Mutating a nanobody against a Clostridium innocuum transporter subunit

The target was subunit IIA of the PTS lactose/cellobiose transporter from Clostridium innocuum: MDDEIVECSMDMILNAGNARNACFQALEKMKDFSFCEAAELLEQAKQNILKSHQAHTGYMQKSIQQEQNEYCVLFAHAQDTLMTINTEINLTGYMMDIFRHYDERIRQLEAVIEKG

The starting binder was a nanobody: QVQLVESGGGLVQAGGSLRLSCTASGYISDIEFAAWYRQAPGKERELVAAIARSGITVYADSVKGRFTISRDNTKNTVSLQMDSLKPEDTAVYYCNAAVFVIRENQYGKFWGQGTQVTVSS

Predicted starting complex, target first:
């Protein structure tokens, strides 16, 4: 087994895991309507998932150049993990936009009611 | 401080067995990925076996069928059962792991100090 594919898989999993952790923290901040903090945490998630993507792409390009297509179950697992978490991050971004806009509308309605 | 502590190394005759353990200590909650490496005198460090949280394992060709990597989530321990040992297995064995560090609220990657395995003929 090529040590490089296993090490790449480890890096992909580690960086994707930290991305997911930041993404979940962003969701927790959204529950408290802390959208500025949520956006910062989501940006951290994107930075971590980018590191995972870079490791994946670098190994894939090297593998194609060397015409080696050895199957590695661990690498396949790392790919699934990376792609799943990337989707979670993208969906969290959309949820943040939606809930921020609704929070703004609710705050405007609350202000009208208090003046009444 | 997070530390990986290896144990179980020693001297054994060819054909014998040893069980290495790597325990993550400190303010930690989980091991996401772990691997055993080894380095013989005059050689480069090489991967021996790795295990992910999912239970997926990989092995170097030279140890397949003889070594078994496993993990115990309740003790934050990763083990390497080494059977049918050969003189060629003589090396310092190192644990490498991705560990969730509670104080940092992140995974970090750590190395152990190494444990000597010597297989006499």

All structures and effects on binding described here were predicted, and none was measured. Residues are numbered sequentially along each chain, not by an antibody scheme.

The site lay on the target's helices. Target residues Val6, Met10, Ile13, Leu14, Val73 and Leu74 formed a hydrophobic surface, met by side chains from all three binding loops, CDR1, CDR2 and CDR3. Polar contacts flanked it. The nanobody's framework hydrogen-bonded to target Asp3 and Glu7, while CDR3 hydrogen-bonded to target Asn18, Asn21 and Gln25 and formed a salt bridge with target Asp11. Each round mutated the best design so far, called the template.

Round 1 combined Phe33→Met, Ser54→Lys and Val58→Gly. In CDR1, Phe33 had rested against target Met10, Ile13 and Leu74; in CDR2, Ser54 had grazed target His77 and Val58 had touched target Val6 and Leu74. The set was predicted to be severely damaging. The variant could not be placed reliably on the target, so its contacts were unknown. Removing an aromatic ring and a branched side chain together may have stripped away too much hydrophobic packing.

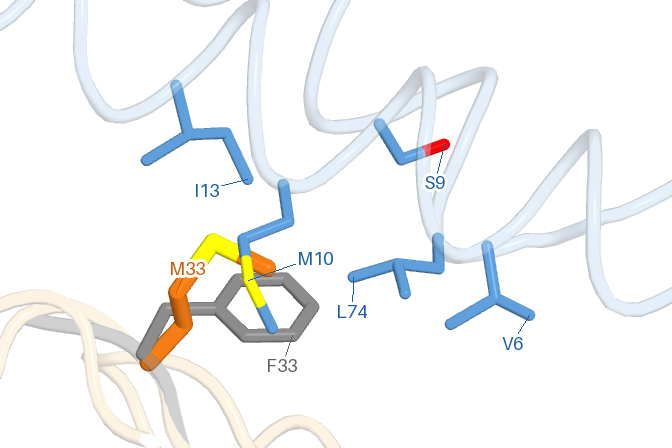
Phe33→Met, overlaid on the template's pose near target Met10, Ile13 and Leu74, with the old side chain gray, the new one orange and target residues blue. Dashes in these pictures mark polar contacts in a single prediction; the discussion ignores those that don't recur across predictions.

Round 2 made Tyr107→Trp in CDR3, where tyrosine had lain against target Leu14, Gly17 and Asn18, its backbone hydrogen-bonded to Asn18. The mutation was predicted to be tolerated, and the template stayed. Tryptophan lost Leu14 but preserved the rest, suggesting that either ring could cover the surface left open by the target's glycine.

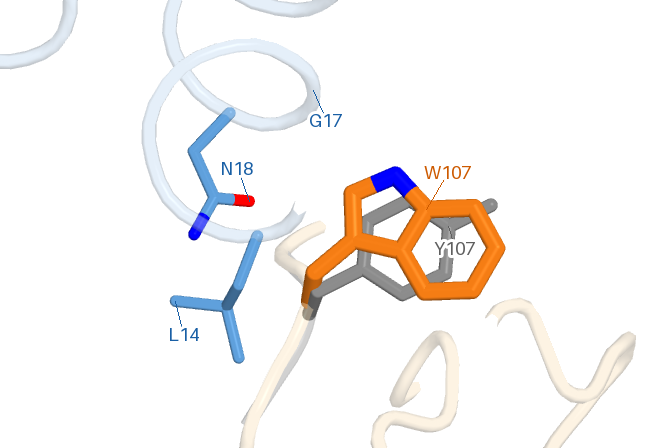
Tyr107→Trp beside target Leu14, Gly17 and Asn18.

Round 3 made Arg53→Asn at a CDR2 position with no lasting target contact. Affinity was expected to be about the same, and the mutation was not kept. Asparagine did not engage the target either, which probably explained why losing the charge mattered little.

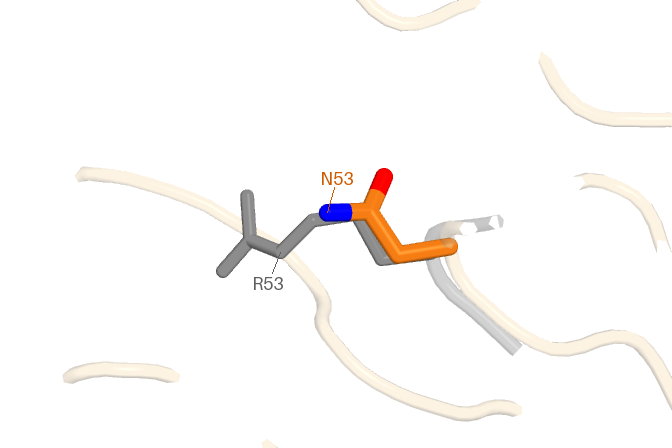
Arg53→Asn, with no target residue close enough to draw.

Round 4 introduced Ile56→Phe and Tyr59→Phe in CDR2, with Ala98→Gln in CDR3. Ile56 had contacted target Val73, Leu74 and His77, Tyr59 had brushed target Met1, and Ala98 had touched target Leu14. The variant was expected to be a weaker binder. No dependable bound arrangement emerged. A polar amide beside leucine or a bulky ring at position 56 could have been responsible, but the effects could not be separated.

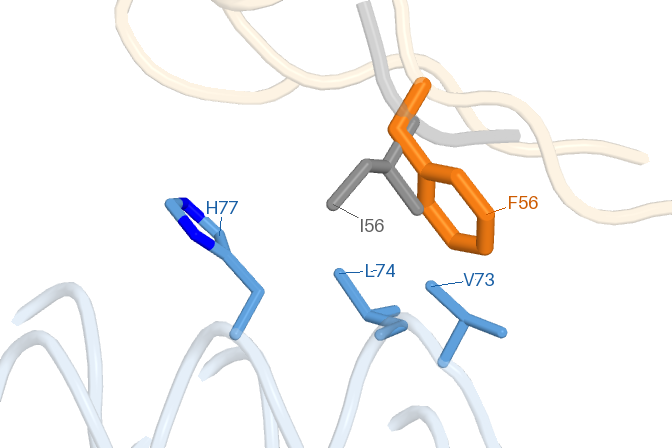
Ile56→Phe beside target Val73, Leu74 and His77.

Round 5 combined Ser54→His, Ile56→Thr and Tyr107→Ser. These replaced a marginal neighbor of target His77, the isoleucine on target Val73, Leu74 and His77, and the ring over target Leu14, Gly17 and Asn18. Together they were expected to reduce affinity. His54 remained marginal, Thr56 held only Val73, and Ser107 kept just the backbone hydrogen bond. Binder Glu32 also left target Ile13. The smaller, polar side chains at 56 and 107 probably covered too little of the site.

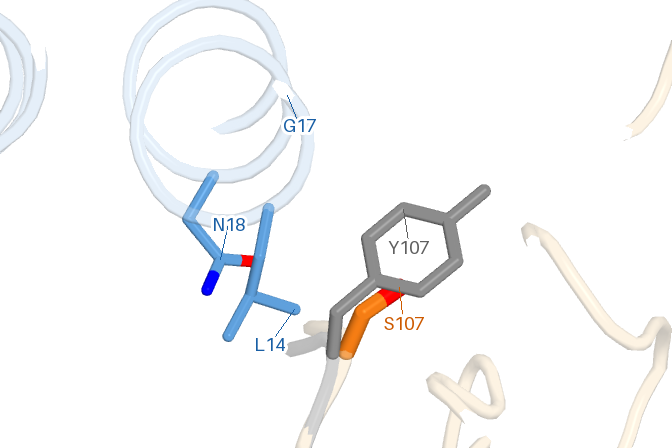
Tyr107→Ser beside target Leu14, Gly17 and Asn18.

Round 6 made Tyr107→Arg, again replacing the ring over target Leu14, Gly17 and Asn18. This was predicted to be harmless, and the template was unchanged. Arginine kept the tyrosine's contacts and added a hydrogen bond to the backbone of Gly17. Its long side chain apparently supplied enough surface to stand in for a ring.

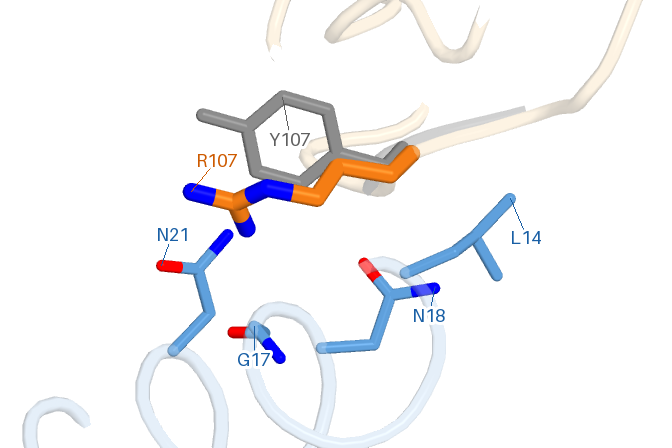
Tyr107→Arg beside target Leu14, Gly17, Asn18 and Asn21.

Round 7 made Ala52→Val in CDR2, where the alanine had scarcely reached target Leu74 and His77. The mutation was predicted to be advantageous, and the variant became the template. Valine settled against Leu74, its extra methyl groups probably filling space beside that nonpolar side chain. Contacts shifted elsewhere too: binder Phe33 traded target Ile13 and Leu74 for Leu14, while binder Ala35 and Tyr37 gained packing against target Met10 and Glu7, respectively.

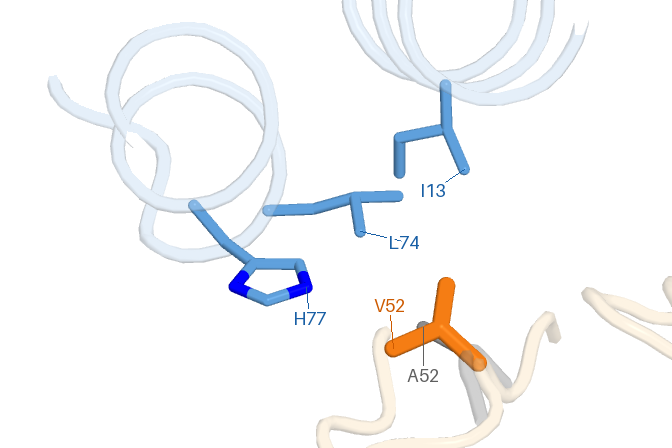
Ala52→Val beside target Ile13, Leu74 and His77.

Round 8 made Tyr107→Trp on the new template, in which tyrosine touched target Leu14 and kept its backbone bond to target Asn18. The variant was inferior by the score. Tryptophan preserved that bond and covered target Gly17 and Asn18 instead of Leu14, but framework Tyr37 lost both its hydrogen bond and its packing with target Glu7. That distant loss may explain the difference from round 2, since a mutation's effect can depend on how the rest of the binder sits.

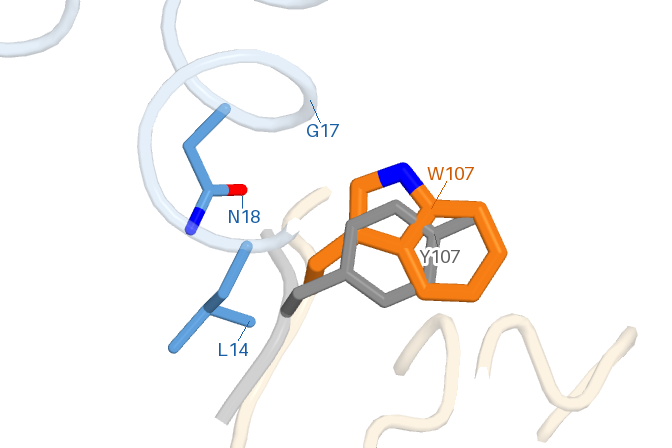
Tyr107→Trp on the Val52 template, beside target Leu14, Gly17 and Asn18.

Round 9 made Tyr59→Asn, removing a CDR2 ring that had only skimmed target Met1. It was predicted to be tolerated but was not adopted. Asparagine made similarly faint contact, so the ring had probably contributed little to the interface.

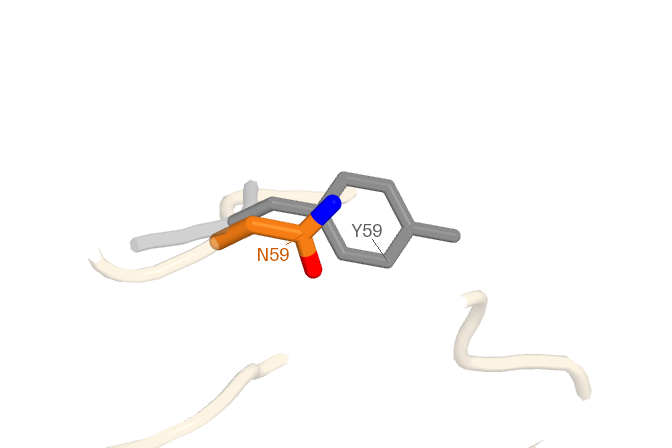
Tyr59→Asn, with no target residue near enough to show.

Round 10 combined Val52→Thr, Ser54→Val and Thr57→Ile in CDR2. Val52 had pressed against target Leu74, Ser54 had grazed target His77, and Thr57 had had no regular partner. The combination was predicted to be harmful. Val54 now packed against His77 and Ile57 stayed unengaged, while Thr52 only brushed target Ile13, Leu74 and His77. Threonine resembles valine in shape but has a hydroxyl in place of a methyl group, which plausibly suited this hydrophobic spot less well.

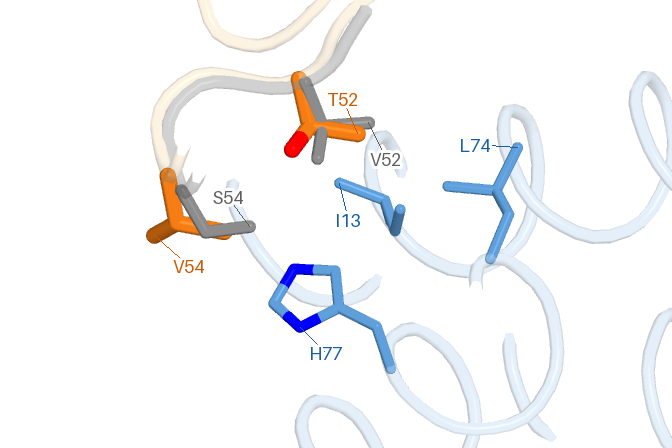
Val52→Thr and Ser54→Val beside target Ile13, Leu74 and His77.

Round 11 repeated Ser54→Val and Thr57→Ile at the edge of the interface, now with Ala98→Ile, where alanine lay just within reach of target Leu14. Little change in affinity was expected, and the template stood. Val54 again met target His77, Ile57 stayed free, and Ile98 reached target Met10 and Leu14. Binder Phe33 moved from Leu14 to target Val6, Ser9 and Ile13, while binder Glu32 and Ala35 lost contacts, so gains and losses may have cancelled. The comparison pointed to Thr52 as the liability in round 10, although Ile98 could have masked a cost of the shared mutations.

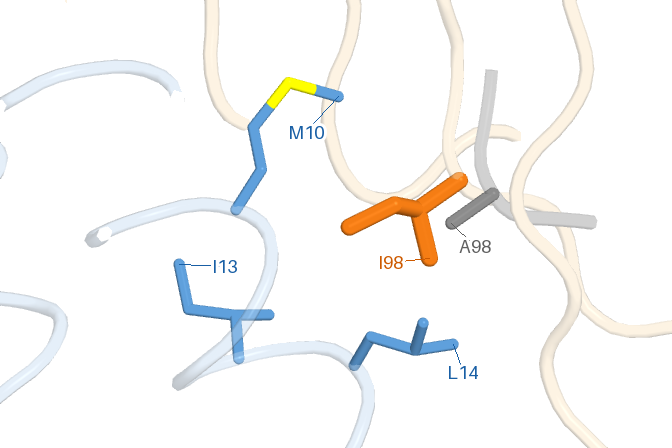
Ala98→Ile beside target Met10, Ile13 and Leu14.

Round 12 made Val52→Ile, lengthening the side chain that rested on target Leu74. The effect was predicted to be neutral, so valine remained. Isoleucine reached target Ile13 and His77 as well as Leu74. Nonpolar contact with Leu74 was perhaps what mattered here, with further reach adding little.

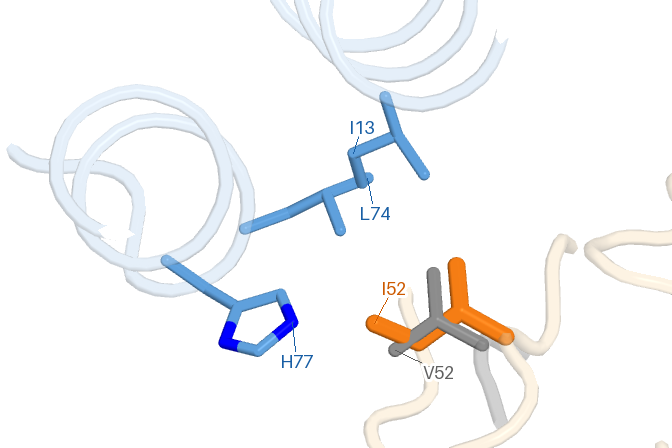
Val52→Ile beside target Ile13, Leu74 and His77.

Round 13 made Ser54→Ala at the fringe of target His77. The mutation was predicted to be harmless and was not carried forward. Alanine touched the histidine just as lightly, suggesting that the serine hydroxyl had done little there.

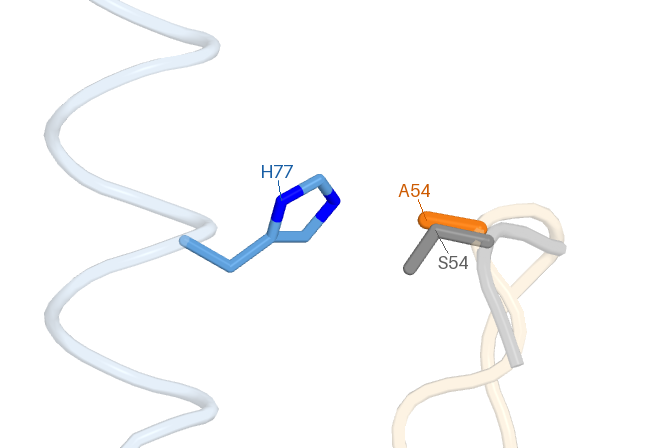
Ser54→Ala beside target His77.

Round 14 combined Arg53→Asn, Ala98→Leu and Tyr107→Trp. Arg53 had lacked a steady partner, Ala98 had hardly reached target Leu14, and Tyr107 had touched Leu14 while bonding through its backbone to target Asn18. The variant was expected to be a stronger binder, and all three mutations joined Val52 in the template.

Leu98 now lay against target Met10, Ile13 and Leu14, which are neighbors on one face of a helix. Trp107 covered target Gly17 and Asn18 and kept the backbone bond, while Asn53 remained unengaged. Binder Phe33 shifted from Leu14 to target Val6, Ser9 and Ile13, binder Ala35 left Met10, and binder Tyr37 lost its hydrogen bond to target Glu7. Burial of leucine against the hydrophobic helix face was a plausible source of the gain, since neither companion mutation had helped alone. Leucine was never tried by itself, however, so the credit belonged to the combination.

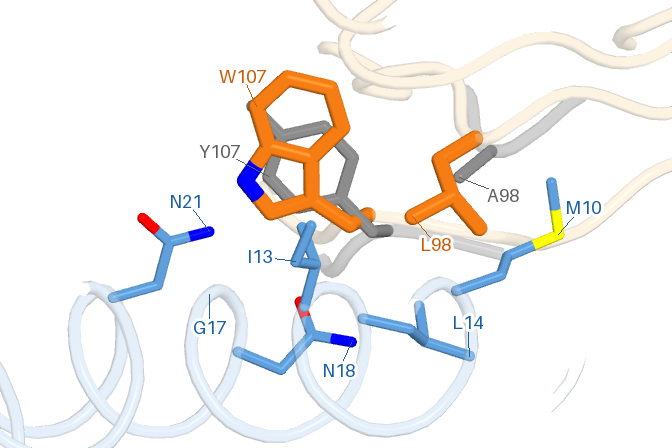
Ala98→Leu and Tyr107→Trp beside target Met10, Ile13, Leu14, Gly17 and Asn18.

Round 15 made Phe33→Met, replacing a CDR1 ring that now spanned target Val6, Ser9, Met10, Ile13 and Leu74. The mutation was predicted to be tolerated, and the template kept phenylalanine. Methionine held only Met10 and Leu74, and binder Val52 lost its packing against Leu74. The contacts did not explain why these losses cost so little.

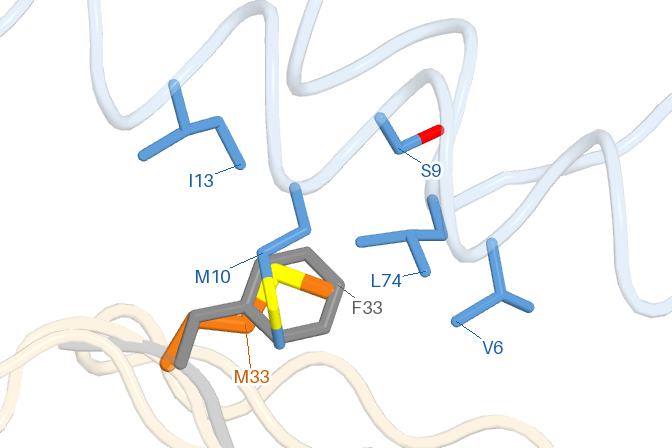
Phe33→Met beside target Val6, Ser9, Met10, Ile13 and Leu74.

Round 16 made Phe100→Tyr, adding a hydroxyl to a CDR3 ring that leaned on target Asn21. Affinity was expected to hold roughly steady, and the template stayed. Tyrosine only grazed Asn21, so close packing at this edge of the site was probably of minor importance.

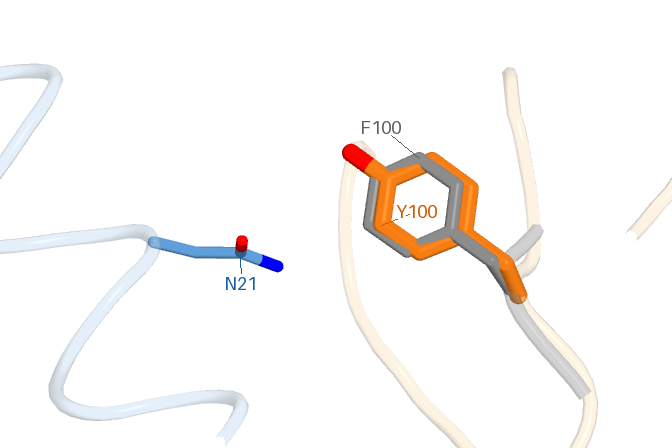
Phe100→Tyr beside target Asn21.

Round 17 combined Phe33→Leu, Tyr59→Leu and Lys109→Ser. Phe33 had covered the patch around target Met10 and Leu74, and Tyr59 had made no steady contact. In CDR3, Lys109 had lain along Met10 and formed the salt bridge with target Asp11. These mutations were expected to reduce affinity greatly. Leu33 retained only Met10 and Leu74, Leu59 stayed free, and Ser109 merely brushed target Leu14. Binder Val52 lost Leu74, while binder Arg45 gained a salt bridge with target Glu7. Because similar losses at positions 33 and 52 had been tolerated in round 15, removal of the lysine's charge and long nonpolar stem was the likeliest cause, though it was not isolated.

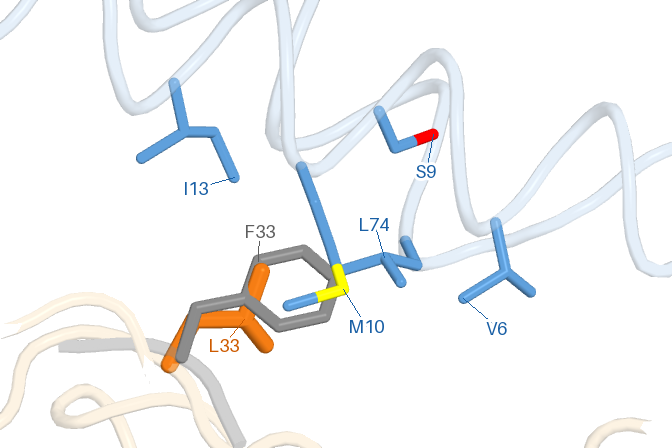
Phe33→Leu beside target Val6, Ser9, Met10, Ile13 and Leu74.

Round 18 combined Phe33→Met, Ile56→Trp and Val58→Phe. Phe33 had covered the same patch, Ile56 had touched target Val73 and His77, and Val58 had rested on target Leu74. By the score, the variant was far inferior. Met33 held target Met10 and Leu74, Trp56 kept the isoleucine's partners, and Phe58 moved from Leu74 to target Val6. Since Met33 alone had been tolerated, the large CDR2 rings probably fitted poorly, either in themselves or alongside the methionine.

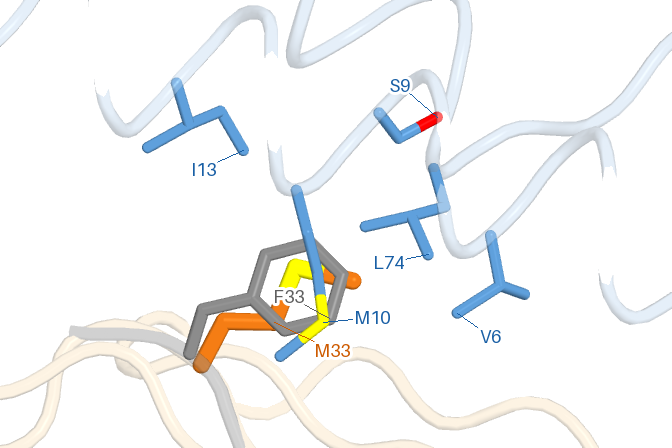
Phe33→Met in the round 18 variant, beside target Val6, Ser9, Met10, Ile13 and Leu74.

The best design overall came from round 14 and carried Ala52→Val, Arg53→Asn, Ala98→Leu and Tyr107→Trp. It was far superior to the starting nanobody by the score, and its interface was predicted with moderate confidence.

Its sequence was: QVQLVESGGGLVQAGGSLRLSCTASGYISDIEFAAWYRQAPGKERELVAAIVNSGITVYADSVKGRFTISRDNTKNTVSLQMDSLKPEDTAVYYCNALVFVIRENQWGKFWGQGTQVTVSS

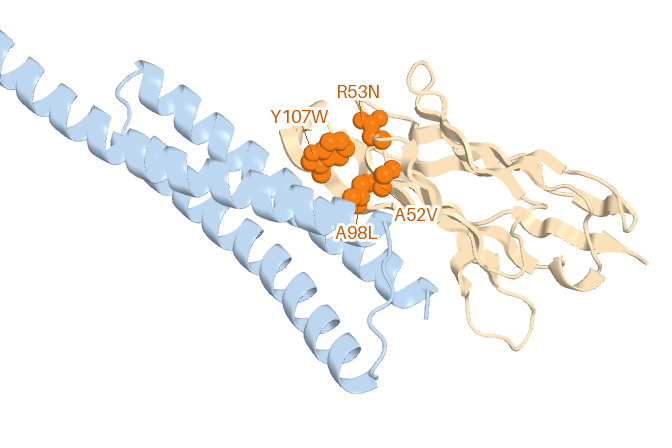
The final complex, with the target pale blue, the binder pale orange and the side chains that differ from the start shown as orange spheres.

Against this target, the predictions favored medium-sized aliphatic side chains on the hydrophobic surface. Binder position 52 did best with valine or isoleucine against target Leu74, alongside binder Ile56 and Val58. Leucine at 98, introduced with Asn53 and Trp107, covered target Met10, Ile13 and Leu14, and position 33 accepted phenylalanine or methionine against Met10. Around this core, the favored design kept Lys109 paired with target Asp11, as well as backbone hydrogen bonds from binder Leu47, Asn105 and Trp107 to target Asp3, Asn21 and Asn18, respectively. Position 107 appeared to need a large side chain, though the value of tryptophan depended on its background. Single substitutions at 53, 54, 59 and 100 made little difference.

The predictions disfavored designs with aromatic rings at 56 or 58, glycine at 58, polar residues at 52, 56 or 98, or serine at 107 or 109. Each of these appeared only alongside other mutations, so the case for avoiding any one of them remained an inference.